User: The target is a Nif11 domain-containing protein from an unclassified Nostoc.

Target sequence: MLSSFFTLAEEREKIFRNELIQYGVSSKKAVIAAKIIASGQSDELLSQEEIRIVKDARQKWSVRNKRYKP

Starting nanobody, numbered sequentially along the chain: QLQLQESGPGLVKPSETLSLTCTVSGGSISSLRYYWSWIRQPPGKGLEWIGHIFPEGPTNYNPSLKNRVTISVDTSKNQFSLKLSSVTAADTAVYYCARDGFATGRITSRGQGTLVTVSS

Here is the predicted structure of the unmutated complex.
Amino acid sequence: MLSSFFTLAEEREKIFRNELIQYGVSSKKAVIAAKIIASGQSDELLSQEEIRIVKDARQKWSVRNKRYKP
Amino acid sequence: QLQLQESGPGLVKPSETLSLTCTVSGGSISSLRYYWSWIRQPPGKGLEWIGHIFPEGPTNYNPSLKNRVTISVDTSKNQFSLKLSSVTAADTAVYYCARDGFATGRITSRGQGTLVTVSS
Repeated sequence: MLSSFFTLAEEREKIFRNELIQYGVSSKKAVIAAKIIASGQSDELLSQEEIRIVKDARQKWSVRNKRYKP
Repeated sequence: QLQLQESGPGLVKPSETLSLTCTVSGGSISSLRYYWSWIRQPPGKGLEWIGHIFPEGPTNYNPSLKNRVTISVDTSKNQFSLKLSSVTAADTAVYYCARDGFATGRITSRGQGTLVTVSS
């Protein structure tokens, strides 16, 4: 029942961040990538470094998530 | 509103290459939030995942199709494409393109589908 006190977005961000860490993204970069993806922030507002962090996370995520769930 | 539309020949001869294009409108194919998929449904059967692509990579394919499938992106046209080589009657299906959310891994939008029949 404690999960009813968290926003869906905050819970999804936490799950996603932890998933990225499990896939080999550093803790610092995983926090950054998960916040960017969860925030709805426009891609054009991101720095080049932030873009690199998200792209690295996509690479590592994709290697571990080869099995698509229908 | 985001829309995906499949286009390409509806009839393909055995041994030839099936080639489809998905045109994305109402949103950018280059968005960091999404990846792009091809899925098919043979007549009377369930959905089968073909593969997906993040623009600029990476790309992943269904292992059962891996040696016959290429998915590519043309960001200048806001399109992504499927090529499936050496087709047989087993490749007859309704083909769908789809957008998947990166954080969720779930389909957020799907095209109407296009029937491709493999026949002499």

All structures and binding outcomes here are computed, not measured.

What does L32R+A103Y do in the first trial?

Reply: It makes the nanobody far less likely to bind, by the model. In the starting design, which stays the parent, L32 in CDR1 packs against target D43, V54 and K55, and A103 in CDR3 touches target F16. The variant cannot be placed reliably. Larger side chains may crowd these sites, but neither substitution can be blamed alone.

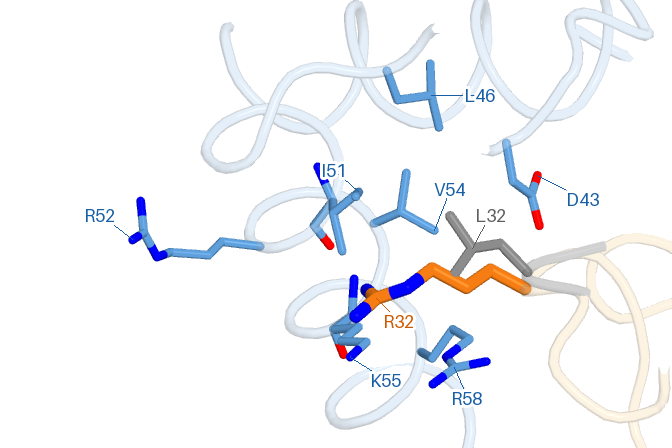
L32R overlaid on the parent's pose, with the old side chain gray, the new one orange and target residues, including D43, V54 and K55, blue. The close-ups each come from a single predicted structure, whose polar contacts are dashed; the text counts only contacts that most of the models share.

User: What about R33H?

Reply: Binding is less likely, by the model. The parent's R33, in CDR1, hydrogen-bonds to the backbone of target I36 and I37 and rests on G40. The shorter histidine might miss those bonds, but there is no dependable pose to check.

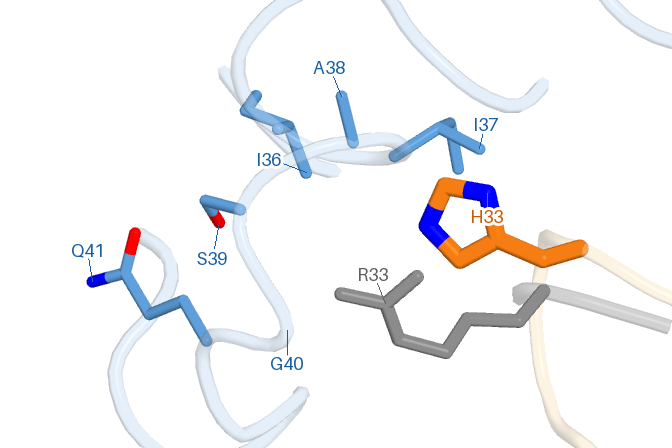
R33H overlaid on the parent's pose near target I36, I37 and G40.

User: And G101D+A103S, in CDR3?

Reply: The model rates this variant more likely to bind, and it becomes the parent. S103 keeps alanine's contact with target F16 and adds A38, while position 101 has no steady contact before or after. Binder H52 gains packing on target W61, and binder P58 on target R58, although hydrogen bonds to target I36 and S62 disappear. Either substitution could be responsible.

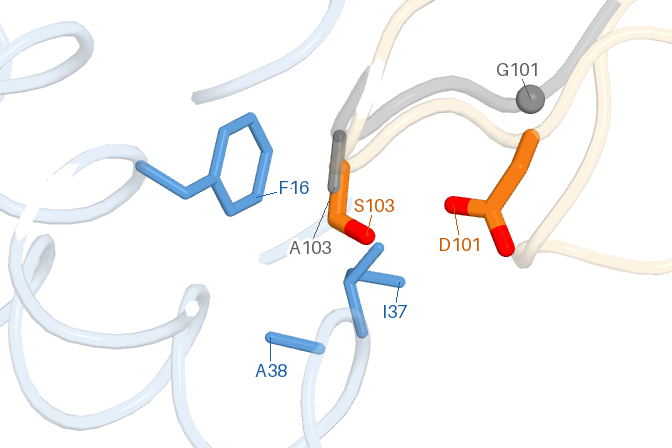
G101D+A103S with target F16, I37 and A38.

User: How does R106E fare?

Reply: It is more likely to bind, by the model, and is carried forward. In CDR3, R106 has no lasting target contact, whereas E106 grazes target R12. Reversing the charge near an arginine plausibly helps, though the contact is marginal.

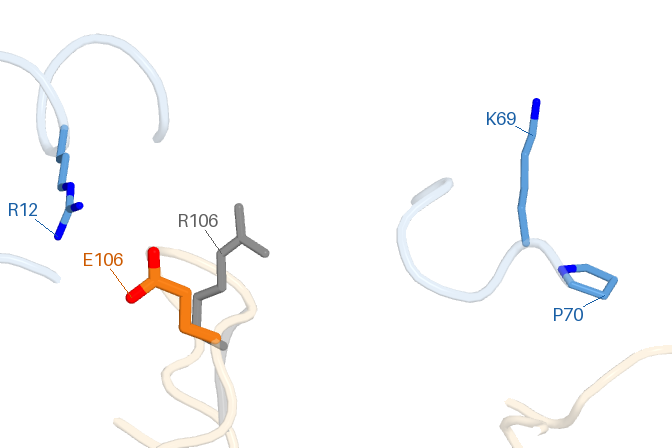
R106E with target R12, K69 and P70.

User: What happens with P58G+D101G?

Reply: Predicted binding becomes far less likely. Binder P58, in CDR2, sits against target R58, Q59 and S62, and binder D101 brushes target R67; neither glycine holds a contact. The pose shifts, binder E56 moves its salt bridge from target K55 to R58, and CDR3 loses backbone hydrogen bonds to target R67. Added flexibility in either loop may be the cause.

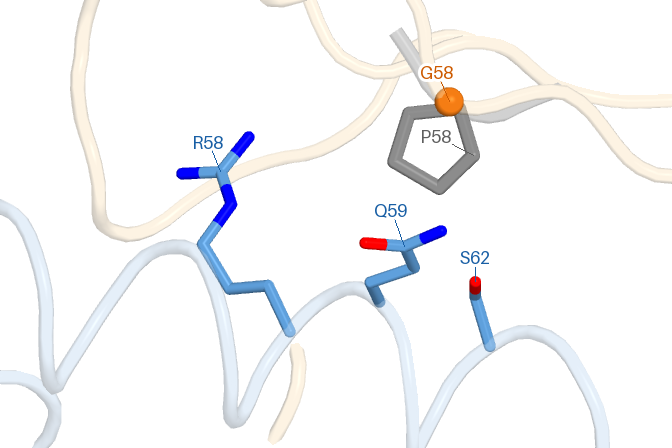
P58G with target R58, Q59 and S62.

User: What does R33H do on the current parent?

Reply: The modelled chance of binding is about the same, so the parent keeps R33. Here arginine packs only against target G40. Histidine adds packing on target I37 and hydrogen bonds to the backbone of I37 and Q41, perhaps offset by CDR3 losing its backbone bonds to target R67.

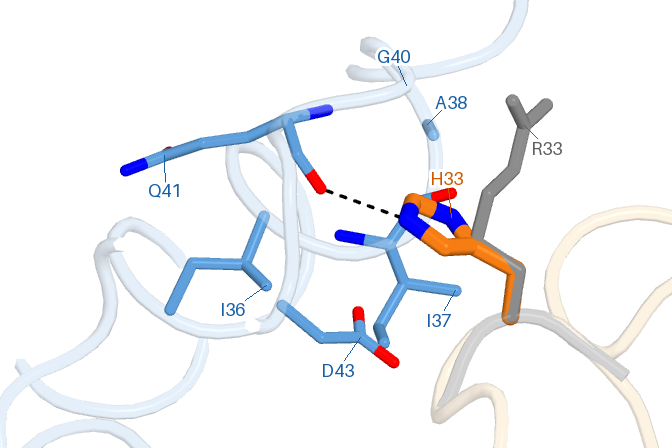
R33H with target I37, G40 and Q41.

User: And L32Q?

Reply: This variant is far less likely to bind, by the model. L32 lies against target D43 and V54, with its backbone hydrogen-bonded to D43, while the glutamine variant has no trustworthy pose. Glutamine is similar in size but polar, which suggests the site needs a hydrophobic side chain.

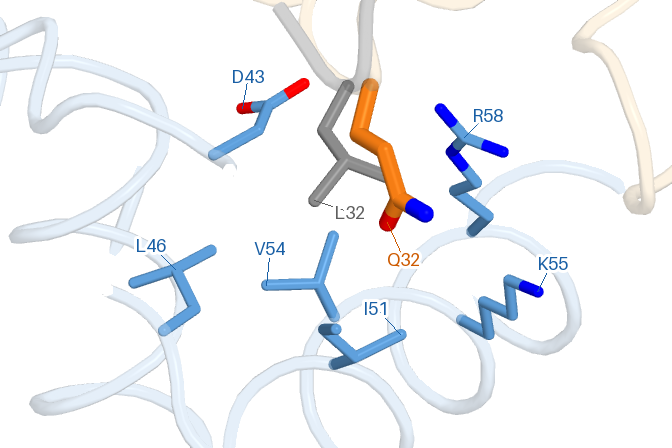
L32Q overlaid on the parent's pose near target D43, I51 and V54.

User: What comes of D100V?

Reply: By the model, binding is more likely, and V100 joins the parent. Neither aspartate nor valine steadily touches the target from this CDR3 position. Binder framework residue W49 gains packing on target K69, but the contacts offer no direct explanation.

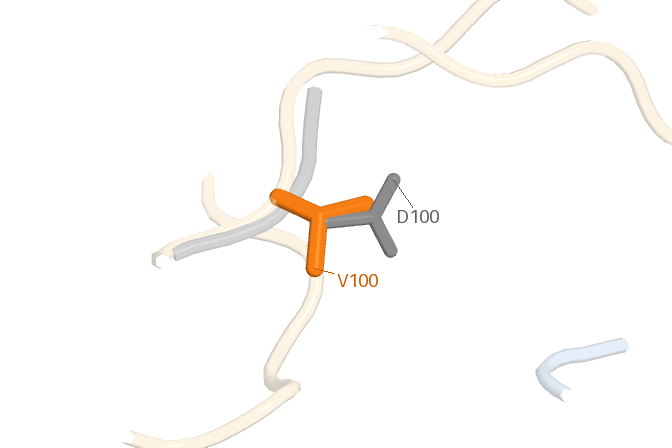
D100V, with no target residue close enough to draw.

User: How about F54E, in CDR2?

Reply: The model finds it far less likely to bind. F54 packs against target R58 and W61. Glutamate forms a salt bridge with target R58 and a hydrogen bond to S62, but loses contact with W61, as does binder Y35. The new polar bonds apparently cannot replace packing around the tryptophan.

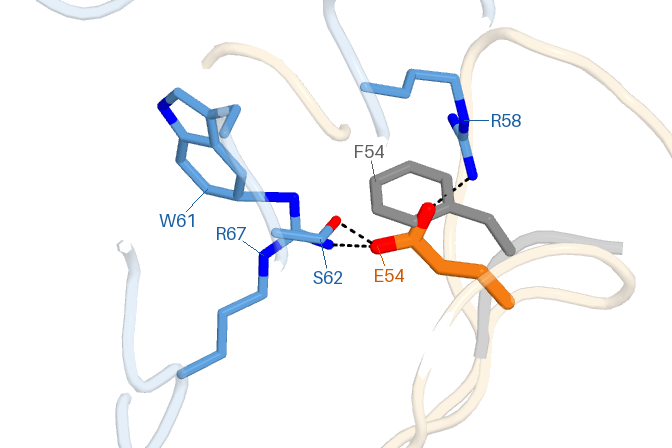
F54E with target R58, W61 and S62.

User: And R33H, now that V100 is present?

Reply: It is about as likely to bind as the parent, by the model, and is not kept. Both side chains touch target I37 and G40. Histidine also hydrogen-bonds to the backbone of target I37 and Q41, with no evident benefit.

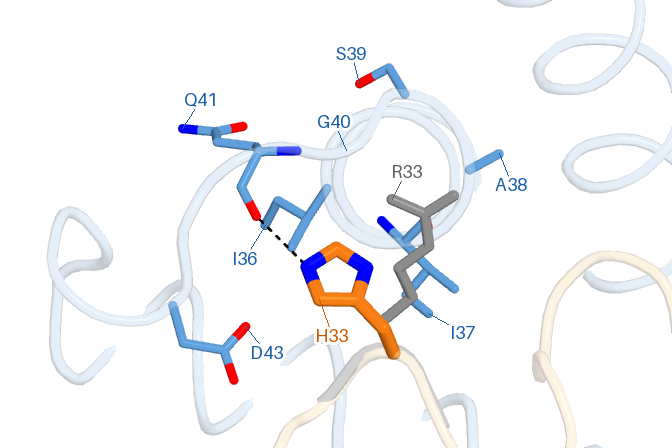
R33H beside the target stretch from I36 to Q41.

User: What does P58I do?

Reply: It lowers the predicted likelihood of binding. Proline and isoleucine both contact target Q59, so the contacts leave this unexplained. Proline's ring may hold CDR2 in a useful shape.

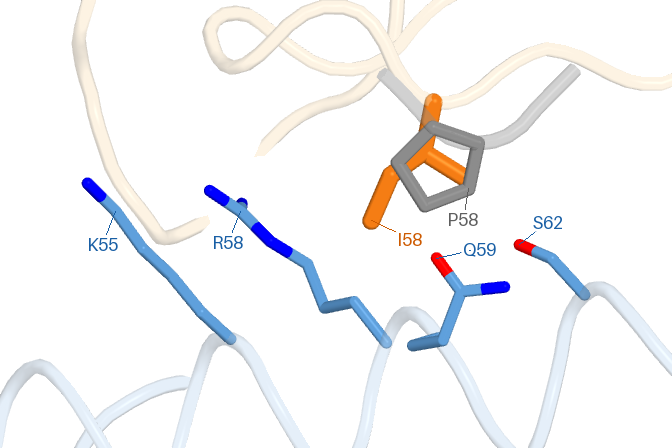
P58I with target R58, Q59 and S62.

User: What about Y35V+T104A?

Reply: Together they leave the nanobody far less likely to bind, by the model. Y35 in CDR1 leans on target W61, whereas valine only skims Y68. In CDR3, T104's faint contact with target R67 vanishes, while binder W49 gains target P70. Lost aromatic packing is a plausible cause, but this trial does not isolate it.

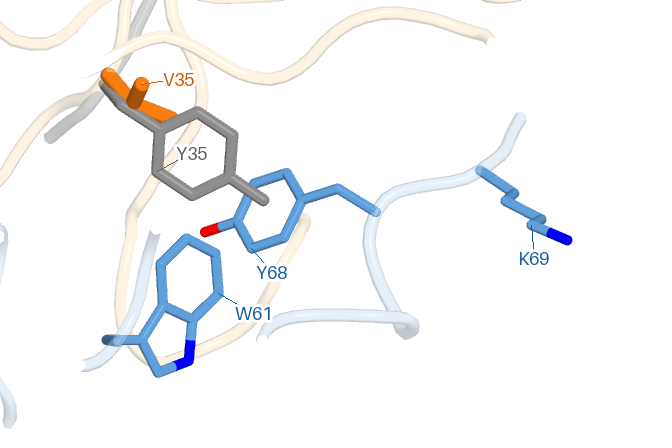
Y35V with target W61, Y68 and K69.

User: And S103F?

Reply: Binding is far less likely in the prediction. Serine touches only target F16, while phenylalanine also reaches R12, E13, I37 and A38. However, binder L32 loses its backbone hydrogen bond to target D43, so fitting the large ring may disturb the interface elsewhere.

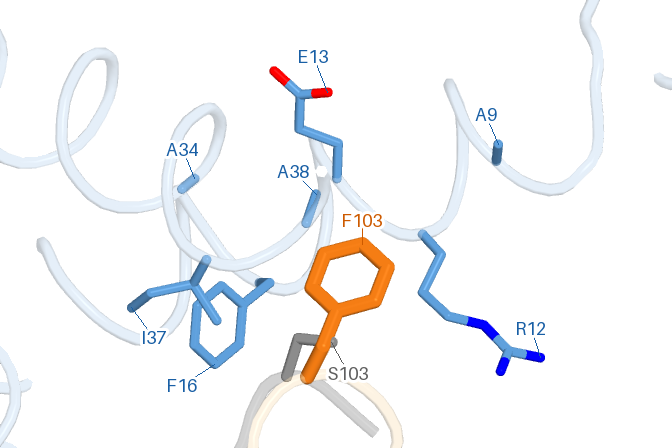
S103F with target R12, E13, F16, I37 and A38.

User: How does R33Y+G105D turn out?

Reply: The variant is less likely to bind, by the model. Y33 retains target I37 and G40 and adds packing and a hydrogen bond at Q41. In CDR3, D105 forms a salt bridge with target R67, which glycine hardly reaches. Framework contacts rearrange too, with binder W49 losing target K69 and binder P63 losing target Y68. Those losses may outweigh the gains, but each substitution's share is unclear.

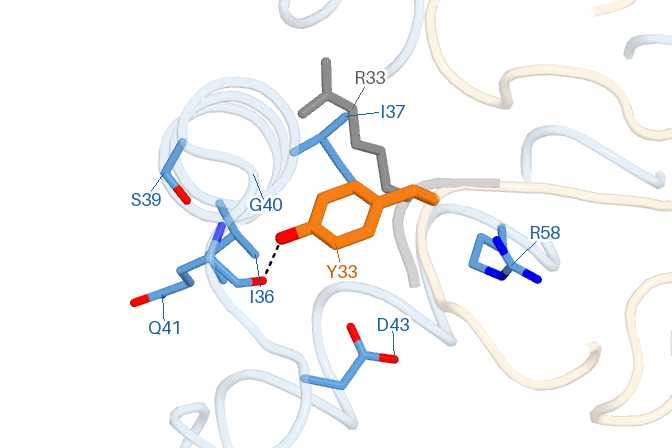
R33Y with target I37, G40 and Q41.

User: What is the effect of F102R?

Reply: The modelled likelihood of binding falls sharply. F102, in CDR3, nestles among target F16, I37, R58 and W61, and its backbone hydrogen-bonds to R67. No reliable pose emerges with arginine, whose charge probably suits neither the largely hydrophobic pocket nor the neighboring target R58.

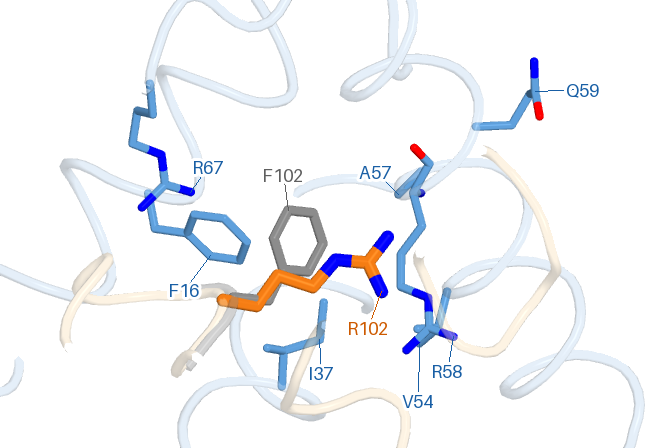
F102R overlaid on the parent's pose near target F16, I37 and R58.

User: And P58T?

Reply: It is far less likely to bind, by the model. Threonine gives up proline's packing on target Q59 for a glancing touch of S62. As with glycine and isoleucine, losing proline's backbone restraint may also matter.

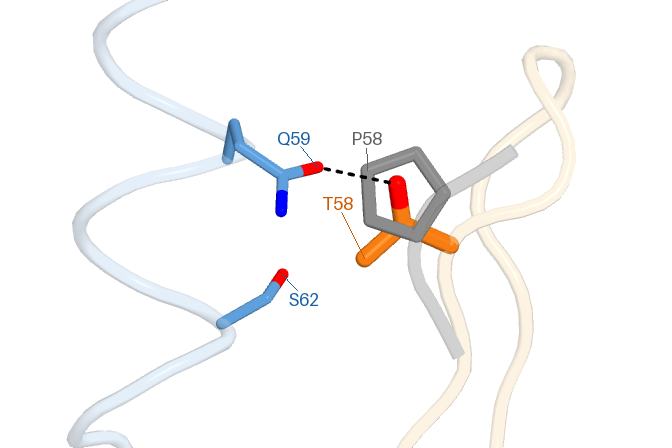
P58T with target Q59 and S62.

User: What about F54Y?

Reply: The model makes binding far less likely. Tyrosine keeps target R58 but trades W61 for S62, and binder H52 also loses target W61. Glutamate makes the same trade, suggesting that a polar group here disrupts packing on the tryptophan.

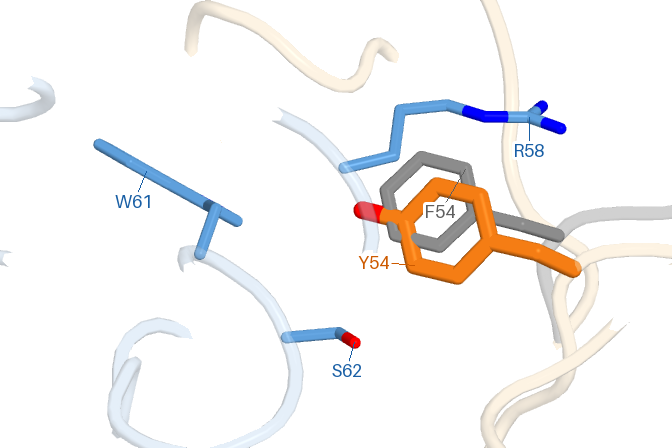
F54Y with target R58, W61 and S62.

User: How does S103E do?

Reply: This one is less likely to bind, by the model. Glutamate keeps target F16 and reaches R12, but hydrogen bonds from binder L32 to target D43 and from binder N60 to target S62 are lost. Binder E56 also comes near the like-charged target D43. Again, a larger residue at 103 seems to unsettle distant contacts.

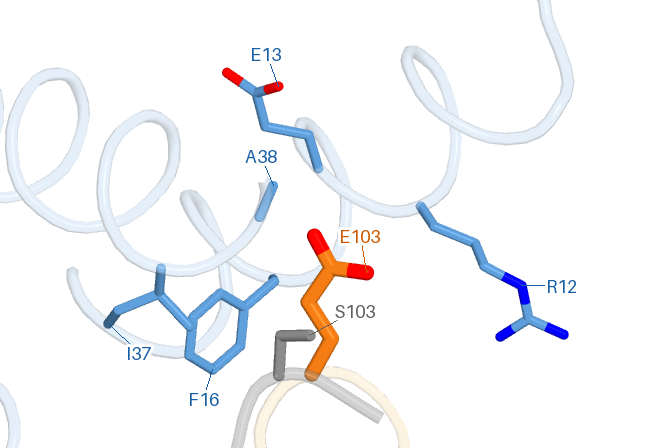
S103E with target R12, E13 and F16.

User: And R33Y alone?

Reply: It leaves the nanobody far less likely to bind, by the model. Tyrosine extends arginine's packing on target I37 and G40 to I36 and Q41, and hydrogen-bonds to the Q41 backbone. CDR2 also gains backbone bonds to target R58. These added contacts do not explain the drop.

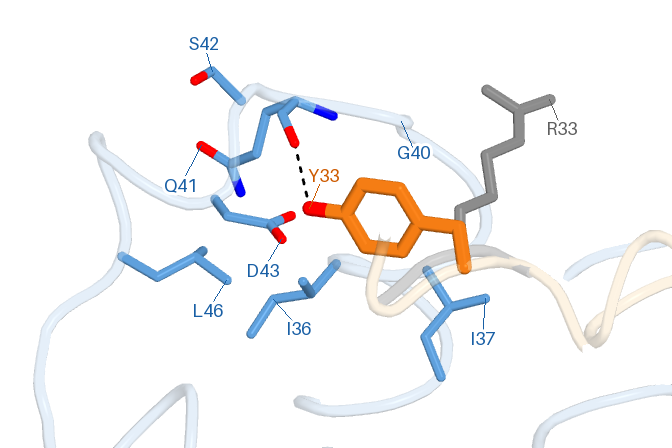
R33Y with target I36, I37, G40 and Q41.

User: Which design is best overall, and what does this target want?

Reply: The best carries D100V+G101D+A103S+R106E. By the model, it is far more likely to bind than the start, with moderate confidence in its interface.

Its sequence is: QLQLQESGPGLVKPSETLSLTCTVSGGSISSLRYYWSWIRQPPGKGLEWIGHIFPEGPTNYNPSLKNRVTISVDTSKNQFSLKLSSVTAADTAVYYCARVDFSTGEITSRGQGTLVTVSS

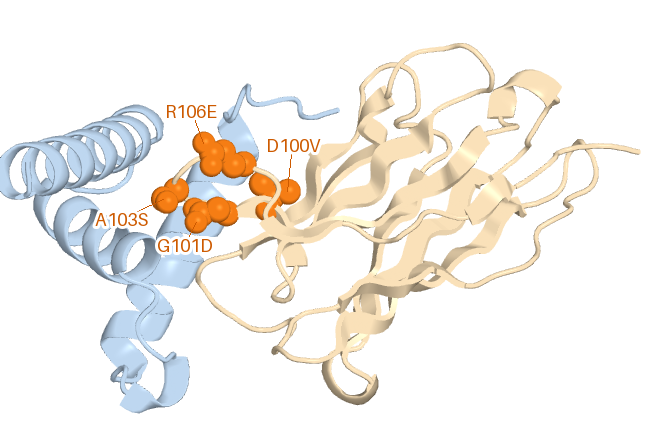
The whole final complex, with the target pale blue, the binder pale orange and side chains that differ from the start as orange spheres.

The predictions favor an aromatic core, with binder F102 among target F16, I37, R58 and W61, and binder Y35, H52 and F54 around W61. They also favor hydrophobic L32 against target V54 and proline at binder position 58. At the edges, binder E56 pairs with target R58, and the framework meets target Y68 to P70. In CDR3, they prefer valine at 100, glutamate at 106, and a small residue at 103, where serine arrives together with D101.

They argue against polar or charged replacements at binder positions 32, 54 and 102, bulk at 103 and tyrosine at 33. Preserving the hydrophobic core appears to matter more for predicted binding than adding contacts around it.